User: The target is a zinc-binding protein.

Target sequence: MSDTCNCEPTEILIFPCSGGSNVGQIANQAGVDLTKAGVGKLYCLAGIGGHLDSFIESAKVARRIVAIDGCPAGCAKKTLEHAGFKVTDYTIATELGIKKNHDFNLATGDINTVCAEIRRQLGR

Starting minibinder: DNLYMEQEGKDLEVEGENFQVVQMEDGTIIGKLLDSDDAFVVKVEIEDGKYNVSILEGDSKESYSVPKSDYSLIVSKNKIKIEKIQN

Predicted complex (target, then binder):
């Protein structure tokens, strides 16, 4: 009887912080843009934080776990680590020179800067 | 894009082009539906003498166990099948 599989994980899951400042929303929009571009799959950080079994088990089979935080508070990374995951690729928007504020007219250049860094880390 | 799923008693068959099956280092088998709005997962844990099966969707969970002596586990990159052995 066969009860084994040699299939390797292929998914790149992207978990952005969606905090209440511009940089949190820039992180989220970068995740959306990367999904639309086929670089990875935007995934529900709230499902991880709420410990929903389907989201937890789904994340276990990701090839890469990408976290995008707006600021050094590290909400996305800490949420994933609290659930027992190791973040494989990590970006903080403010560390790319993007200033934190509460202006929700998000600059396309800032979003593209975050996307470019994620692509660089993934080799895509 | 079409997921085939059949359940009868403790028999289970799940197969689809977007259903990715991965075996973890500890031997656990996880099948996940890719590109779905819902998190749909089939997990099979292989323990002494048995398969522990979980079917997870959103906050819904169905779990059961079958003895390895009575059930076969057939897996491929897109398929998980558990069926009672018949001689």
């Amino acid at each position: 009887m066969s009860d084994t599989c040699n299939c390797e994980p292929t998914e790149i899951l992207i978990f952005p912080c969606s905090g209440g400042s511009n940089v949190g929303q820039i992180a989220n929009q970068a995740g959306v843009d990367l999904t639309k571009a086929g670089v990875g799959k935007l995934y529900c950080l709230a499902g991880i934080g709420g410990h929903l079994d389907s989201f937890i088990e789904s994340a276990k089979v990701a090839r890469r776990i990408v976290a995008i935080d707006g600021c050094p508070a590290g909400c996305a990374k800490k949420t994933l680590e609290h659930a027992g995951f190791k973040v494989t690729d990590y970006t903080i928007a403010t560390e790319l020179g993007i200033k934190k504020n509460h202006d929700f007219n998000l600059a396309t250049g800032d979003i593209n800067t975050v996307c470019a860094e994620i692509r660089r880390q993934l080799g895509r | 894009d079409n997921l085939y799923m059949e359940q009868e008693g403790k028999d289970l068959e799940v197969e689809g082009e977007n259903f990715q099956v991965v075996q973890m280092e500890d031997g656990t088998i996880i099948g996940k539906l890719l590109d779905s709005d819902d998190a749909f997962v089939v997990k099979v844990e292989i323990e002494d003498g048995k398969y522990n099966v979980s079917i997870l969707e959103g906050d819904s969970k169905e779990s059961y166990s079958v003895p390895k002596s009575d059930y076969s586990l057939i897996v491929s990159k897109n398929k998980i099948k558990i069926e009672k052995i018949q001689n």

Model: All structures here are modeled, so every effect on binding is a prediction, not a measurement.

User: What does the first step, K32A+D38P, do to the binder?

Model: Predicted affinity rises sharply, and K32A+D38P becomes the baseline. On the binder's strand 4, A32 gives up lysine's salt bridge to target E11 and hydrogen bond to target S58, but still rests against the target helix at S58 and V61. Binder loop residue P38 only grazes target S54. A smaller side chain may fit better, or proline may steady the loop; this step cannot separate the two.

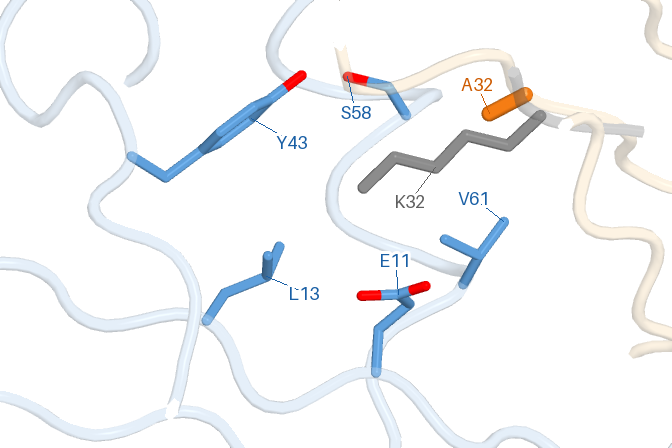
K32A, with the old side chain gray, the new one orange, and target E11, L13, Y43, S58 and V61 blue. Each close-up shows one of several predicted models, with close polar atoms joined by dashes; the text counts only contacts that most of the models share.

User: What about L56I+V75A?

Model: With L56I+V75A, predicted affinity rises, and both edits join the baseline. Each keeps its partners: binder I56, on strand 6, meets target D53, S54 and E57, and binder A75, on strand 8, meets target C5. Elsewhere, binder Q20 gains a hydrogen bond to target E11, and binder V41 reaches target E57, suggesting a subtly better fit.

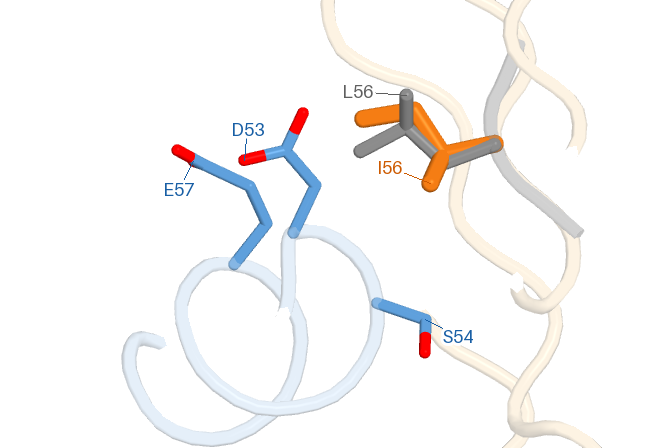
L56I beside target D53, S54 and E57.

User: And A32V+S76E?

Model: A32V+S76E makes predicted affinity fall, so the baseline stays. Binder V32 touches target S58 and V61 as alanine does, while binder position 76, on strand 8, still only skims target C5 and C7. Binder L34 loses target V61, so valine may crowd the site, though the glutamate could also contribute.

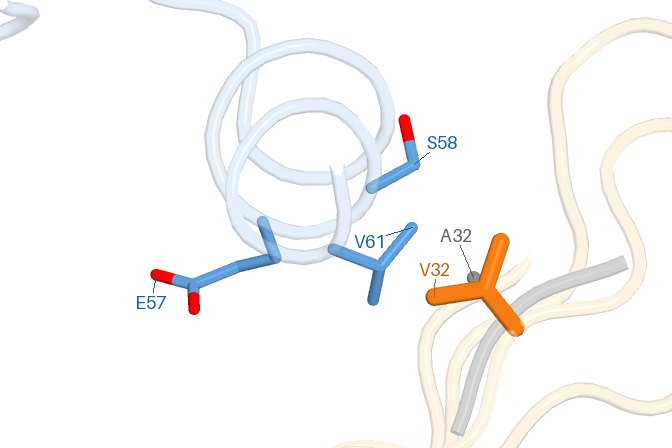
A32V beside target E57, S58 and V61.

User: What does A39P do?

Model: Predicted affinity rises, and A39P enters the baseline. Alanine in this binder loop hardly reaches the target, whereas proline sits against target S54 and F55 and hydrogen-bonds to that serine through its backbone. Binder V41 and G58 also engage target S54. Proline plausibly shapes the loop to fit the helix.

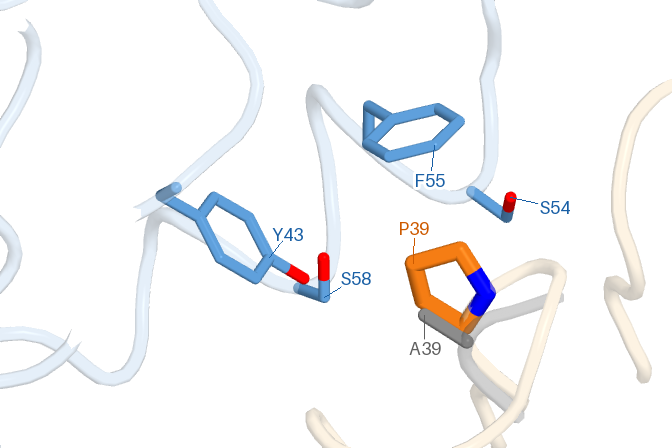
A39P with target Y43, S54, F55 and S58.

User: How does L34P fare?

Model: Predicted affinity falls, and L34P is dropped. The binder's loop leucine spans target E11, K41, Y43, S58 and V61, and of these proline keeps only Y43. It probably lacks the reach to cover this patch.

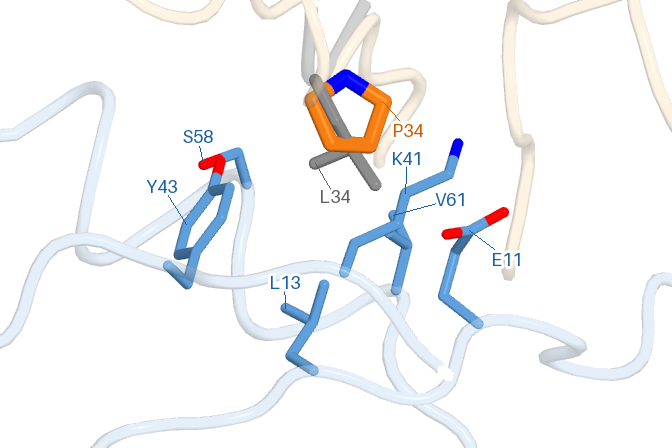
L34P with target E11, L13, K41, Y43, S58 and V61.

User: What happens with K43G?

Model: K43G brings a large fall in predicted affinity and is discarded. Binder K43, on strand 5, lies against target E57 and forms a salt bridge with it. The variant cannot be placed reliably on the target, but glycine removes the charged side chain and may also loosen the strand.

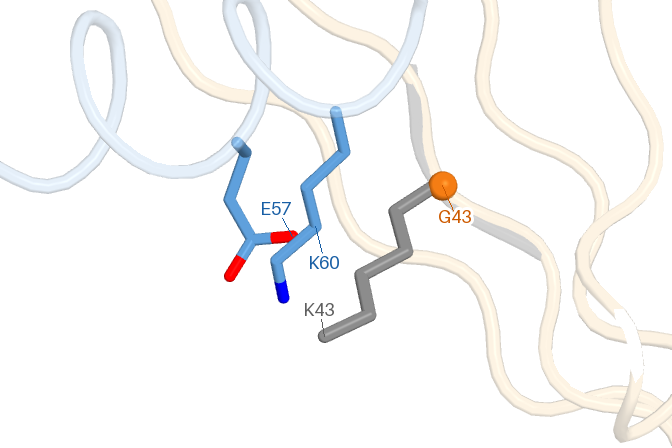
K43G laid onto the baseline's pose, with target E57 and K60.

User: And L34P+S60K?

Model: Predicted affinity falls with L34P+S60K, leaving the baseline in place. Binder P34 again retains only target Y43, and binder position 60, on strand 7, has no lasting target contact as serine or lysine. Since L34P also loses on its own, it is the likely cause.

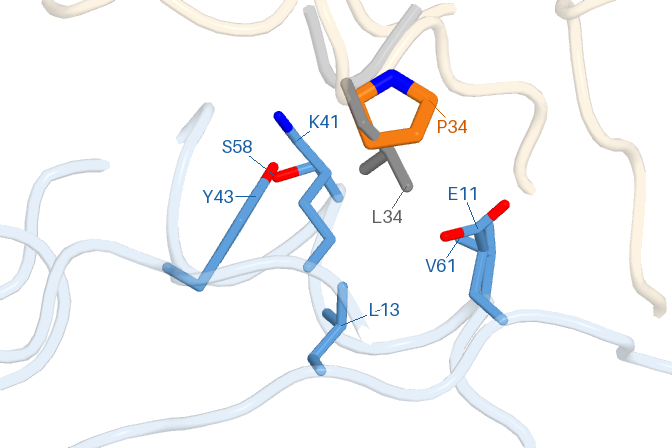
L34P amid target E11, L13, K41, Y43, S58 and V61.

User: What comes of P39Y?

Model: Predicted affinity falls steeply, so P39Y is set aside. The tyrosine leans on target Y43 and F55 but gives up proline's contacts with target S54. That serine also loses its packing with binder V41 and its backbone-to-backbone hydrogen bond with binder G58. The bulky ring may push this region off the helix.

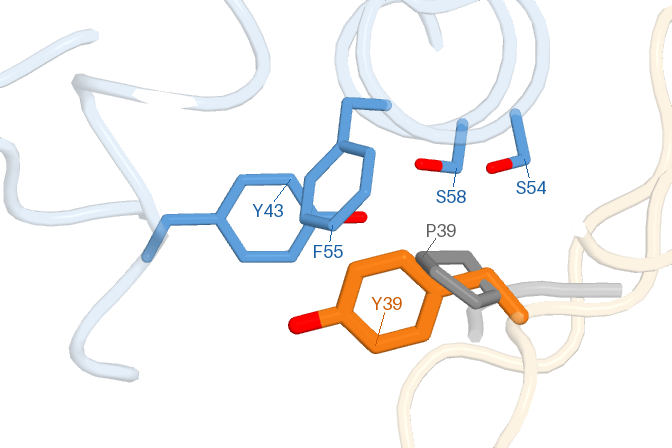
P39Y near target Y43, S54, F55 and S58.

User: How about P39T+I56S?

Model: For P39T+I56S, predicted affinity falls sharply, and neither edit is kept. Binder T39 only brushes target S54 and F55, where proline fits closely. Binder S56 trades isoleucine's packing on target D53, S54 and E57 for a faint touch on the first of them. Both edits seem to loosen the hold on the same stretch of helix.

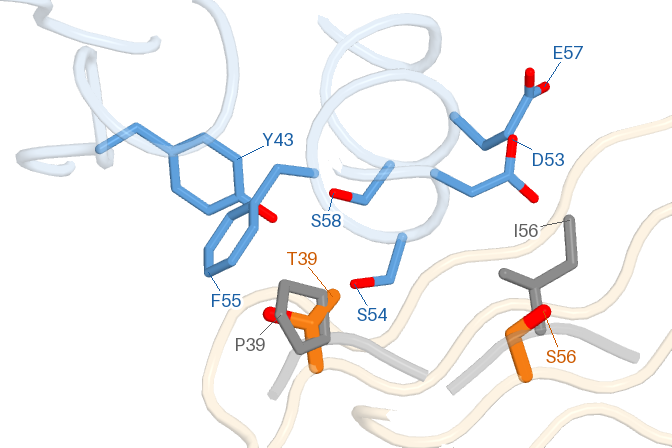
P39T+I56S with target Y43, D53, S54, F55, E57 and S58.

User: What does Q20M+I56S give?

Model: Q20M+I56S gives a fall in predicted affinity, so the baseline stands. On binder strand 3, methionine cannot replace glutamine's hydrogen bond to target E11. Binder S56 hydrogen-bonds to target D53 but no longer covers target S54 and E57. The new bond apparently does not repay the combined losses.

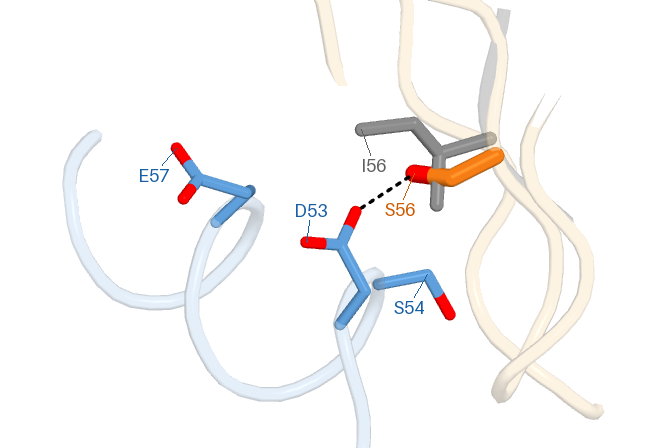
I56S beside target D53, S54 and E57.

User: And A75I+K77T?

Model: Predicted affinity falls, and A75I+K77T is left out. Binder I75 keeps target C5 and adds target T4, while binder loop position 77 stays in marginal contact with target C7. The contacts do not explain this loss.

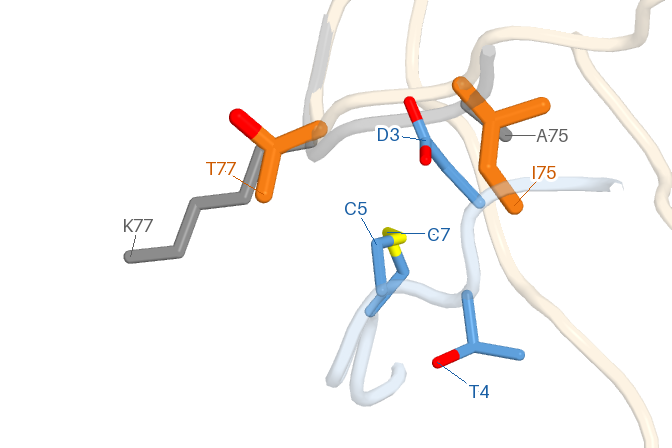
A75I+K77T with target D3, T4, C5 and C7.

User: What is the effect of L73F?

Model: Predicted affinity is about unchanged with L73F, and the baseline keeps leucine. Either side chain on binder strand 8 only skims target M1 and S2, with phenylalanine also brushing target D3. Such light contact probably contributes little.

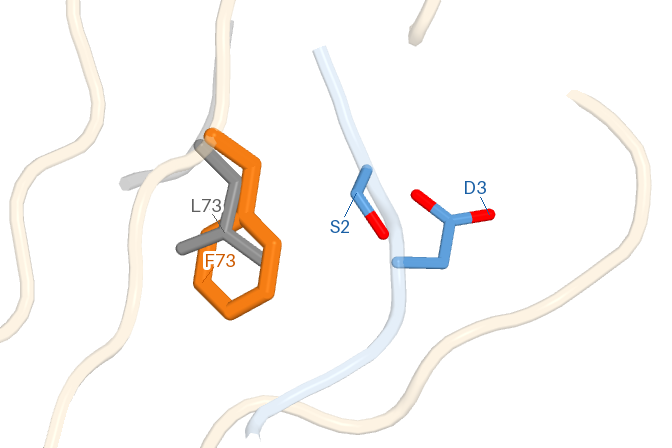
L73F near target S2 and D3.

User: How does D35W+V41N compare?

Model: Under D35W+V41N, predicted affinity falls, so neither edit carries forward. In a binder loop, W35 replaces a salt bridge to target K41 with packing on target T35, K41 and Y43 and a hydrogen bond to the backbone of target L42. On binder strand 5, N41 swaps valine's packing on target S54, E57 and S58 for hydrogen bonds to the two serines. The lost charge pair or the cost of burying a polar amide may outweigh these gains.

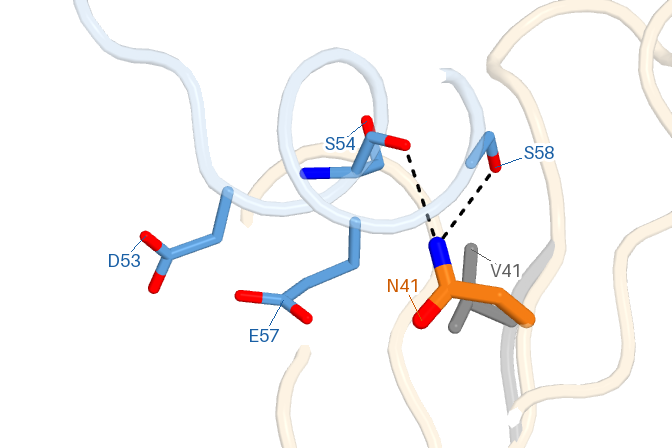
V41N with target D53, S54, E57 and S58.

User: What about M24D+I30D?

Model: Predicted affinity falls a long way, and M24D+I30D is dropped. In the baseline, binder M24 and I30, on strands 3 and 4, press against target K60, and the isoleucine also meets target V61. The variant has no dependable pose, so its contacts are unknown. Short, charged aspartates probably make poor partners for valine and the hydrocarbon stem of lysine.

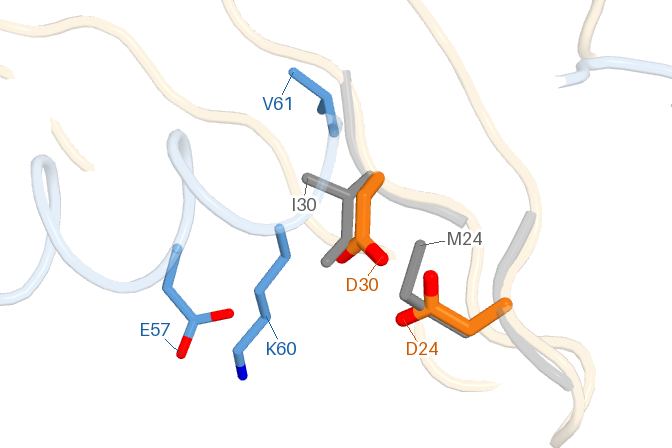
M24D+I30D laid onto the baseline's pose, with target E57, K60 and V61.

User: And K43R?

Model: K43R leaves predicted affinity roughly level, and lysine stays in the baseline. Arginine loses the packing against target E57 but preserves the salt bridge, and it too sits near the like charge of target K60. Together with the glycine result, this suggests that the charge pair matters more than which residue supplies it.

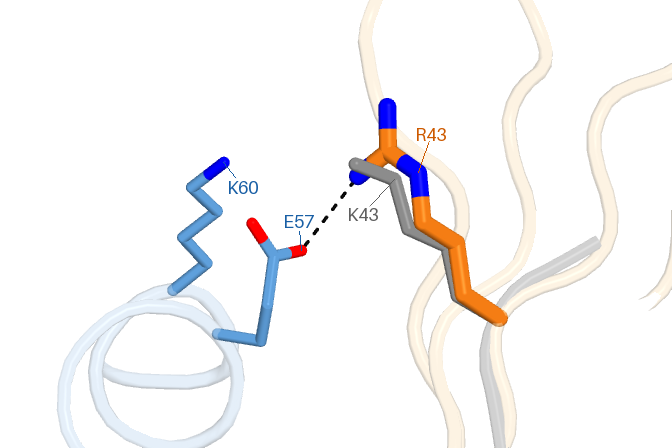
K43R beside target E57 and K60.

User: What happens with A32E+L73F?

Model: Predicted affinity falls heavily with A32E+L73F, and the baseline holds. Binder E32 adds hydrogen bonds to target Y43 and S58, but binder Q20 loses target E11 and binder I30 loses target K60. Binder F73 merely grazes target M1. Because L73F alone is about neutral, A32E is the likely cause, perhaps through its bulk or repulsion from target E11.

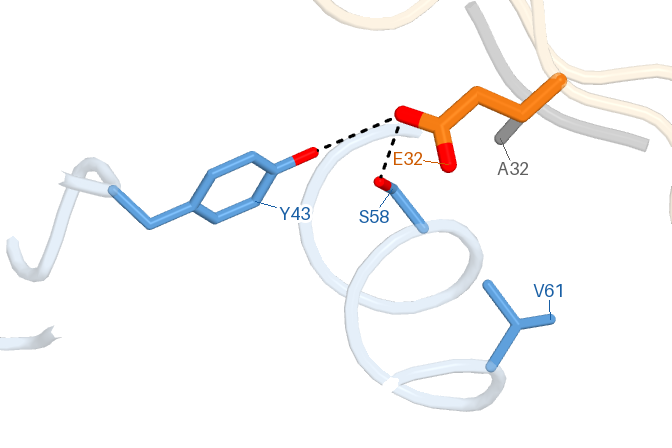
A32E with target Y43, S58 and V61.

User: Which design is best overall, and what does this target want from a binder?

Model: The best carries K32A+D38P+A39P+L56I+V75A, and its predicted affinity is far above the start's.

Final sequence: DNLYMEQEGKDLEVEGENFQVVQMEDGTIIGALLDSDPPFVVKVEIEDGKYNVSIIEGDSKESYSVPKSDYSLIASKNKIKIEKIQN

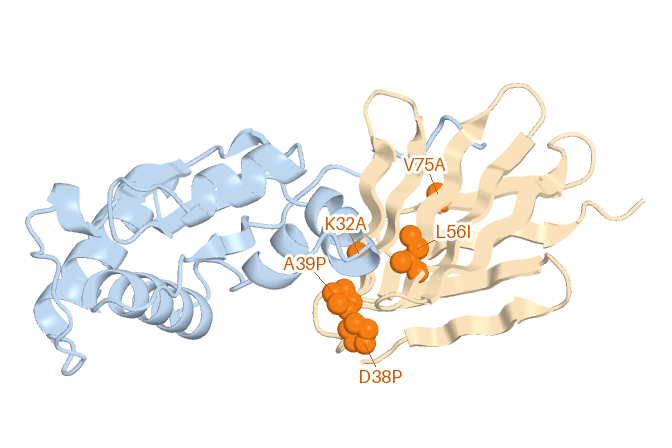
The final complex, with the target pale blue, the binder pale orange, and side chains that differ from the start as orange spheres.

The predictions favor compact, mostly nonpolar side chains against the target helix from D53 to V61. On the binder, that means proline at 39, valine at 41 and isoleucine at 56 around target S54, and a small alanine at 32 against target S58. Binder M24 and I30 cover target K60 and V61, while binder L34 reaches from the helix to the neighboring target loops.

Around this core, the models favor lysine or arginine at binder 43 to pair with target E57. The best design also keeps binder Q20 bonded to target E11 and binder D35 paired with target K41. Extra bulk facing the target's N-terminal segment shows no predicted benefit.

On the binder, the predictions argue against proline at 34, tyrosine at 39 and glycine at 43. They also disfavor larger or charged residues at 32, aspartates at 24 and 30, and polar replacements at 39, 41 and 56, though that evidence comes from paired edits. New hydrogen bonds here do not appear to compensate for lost packing.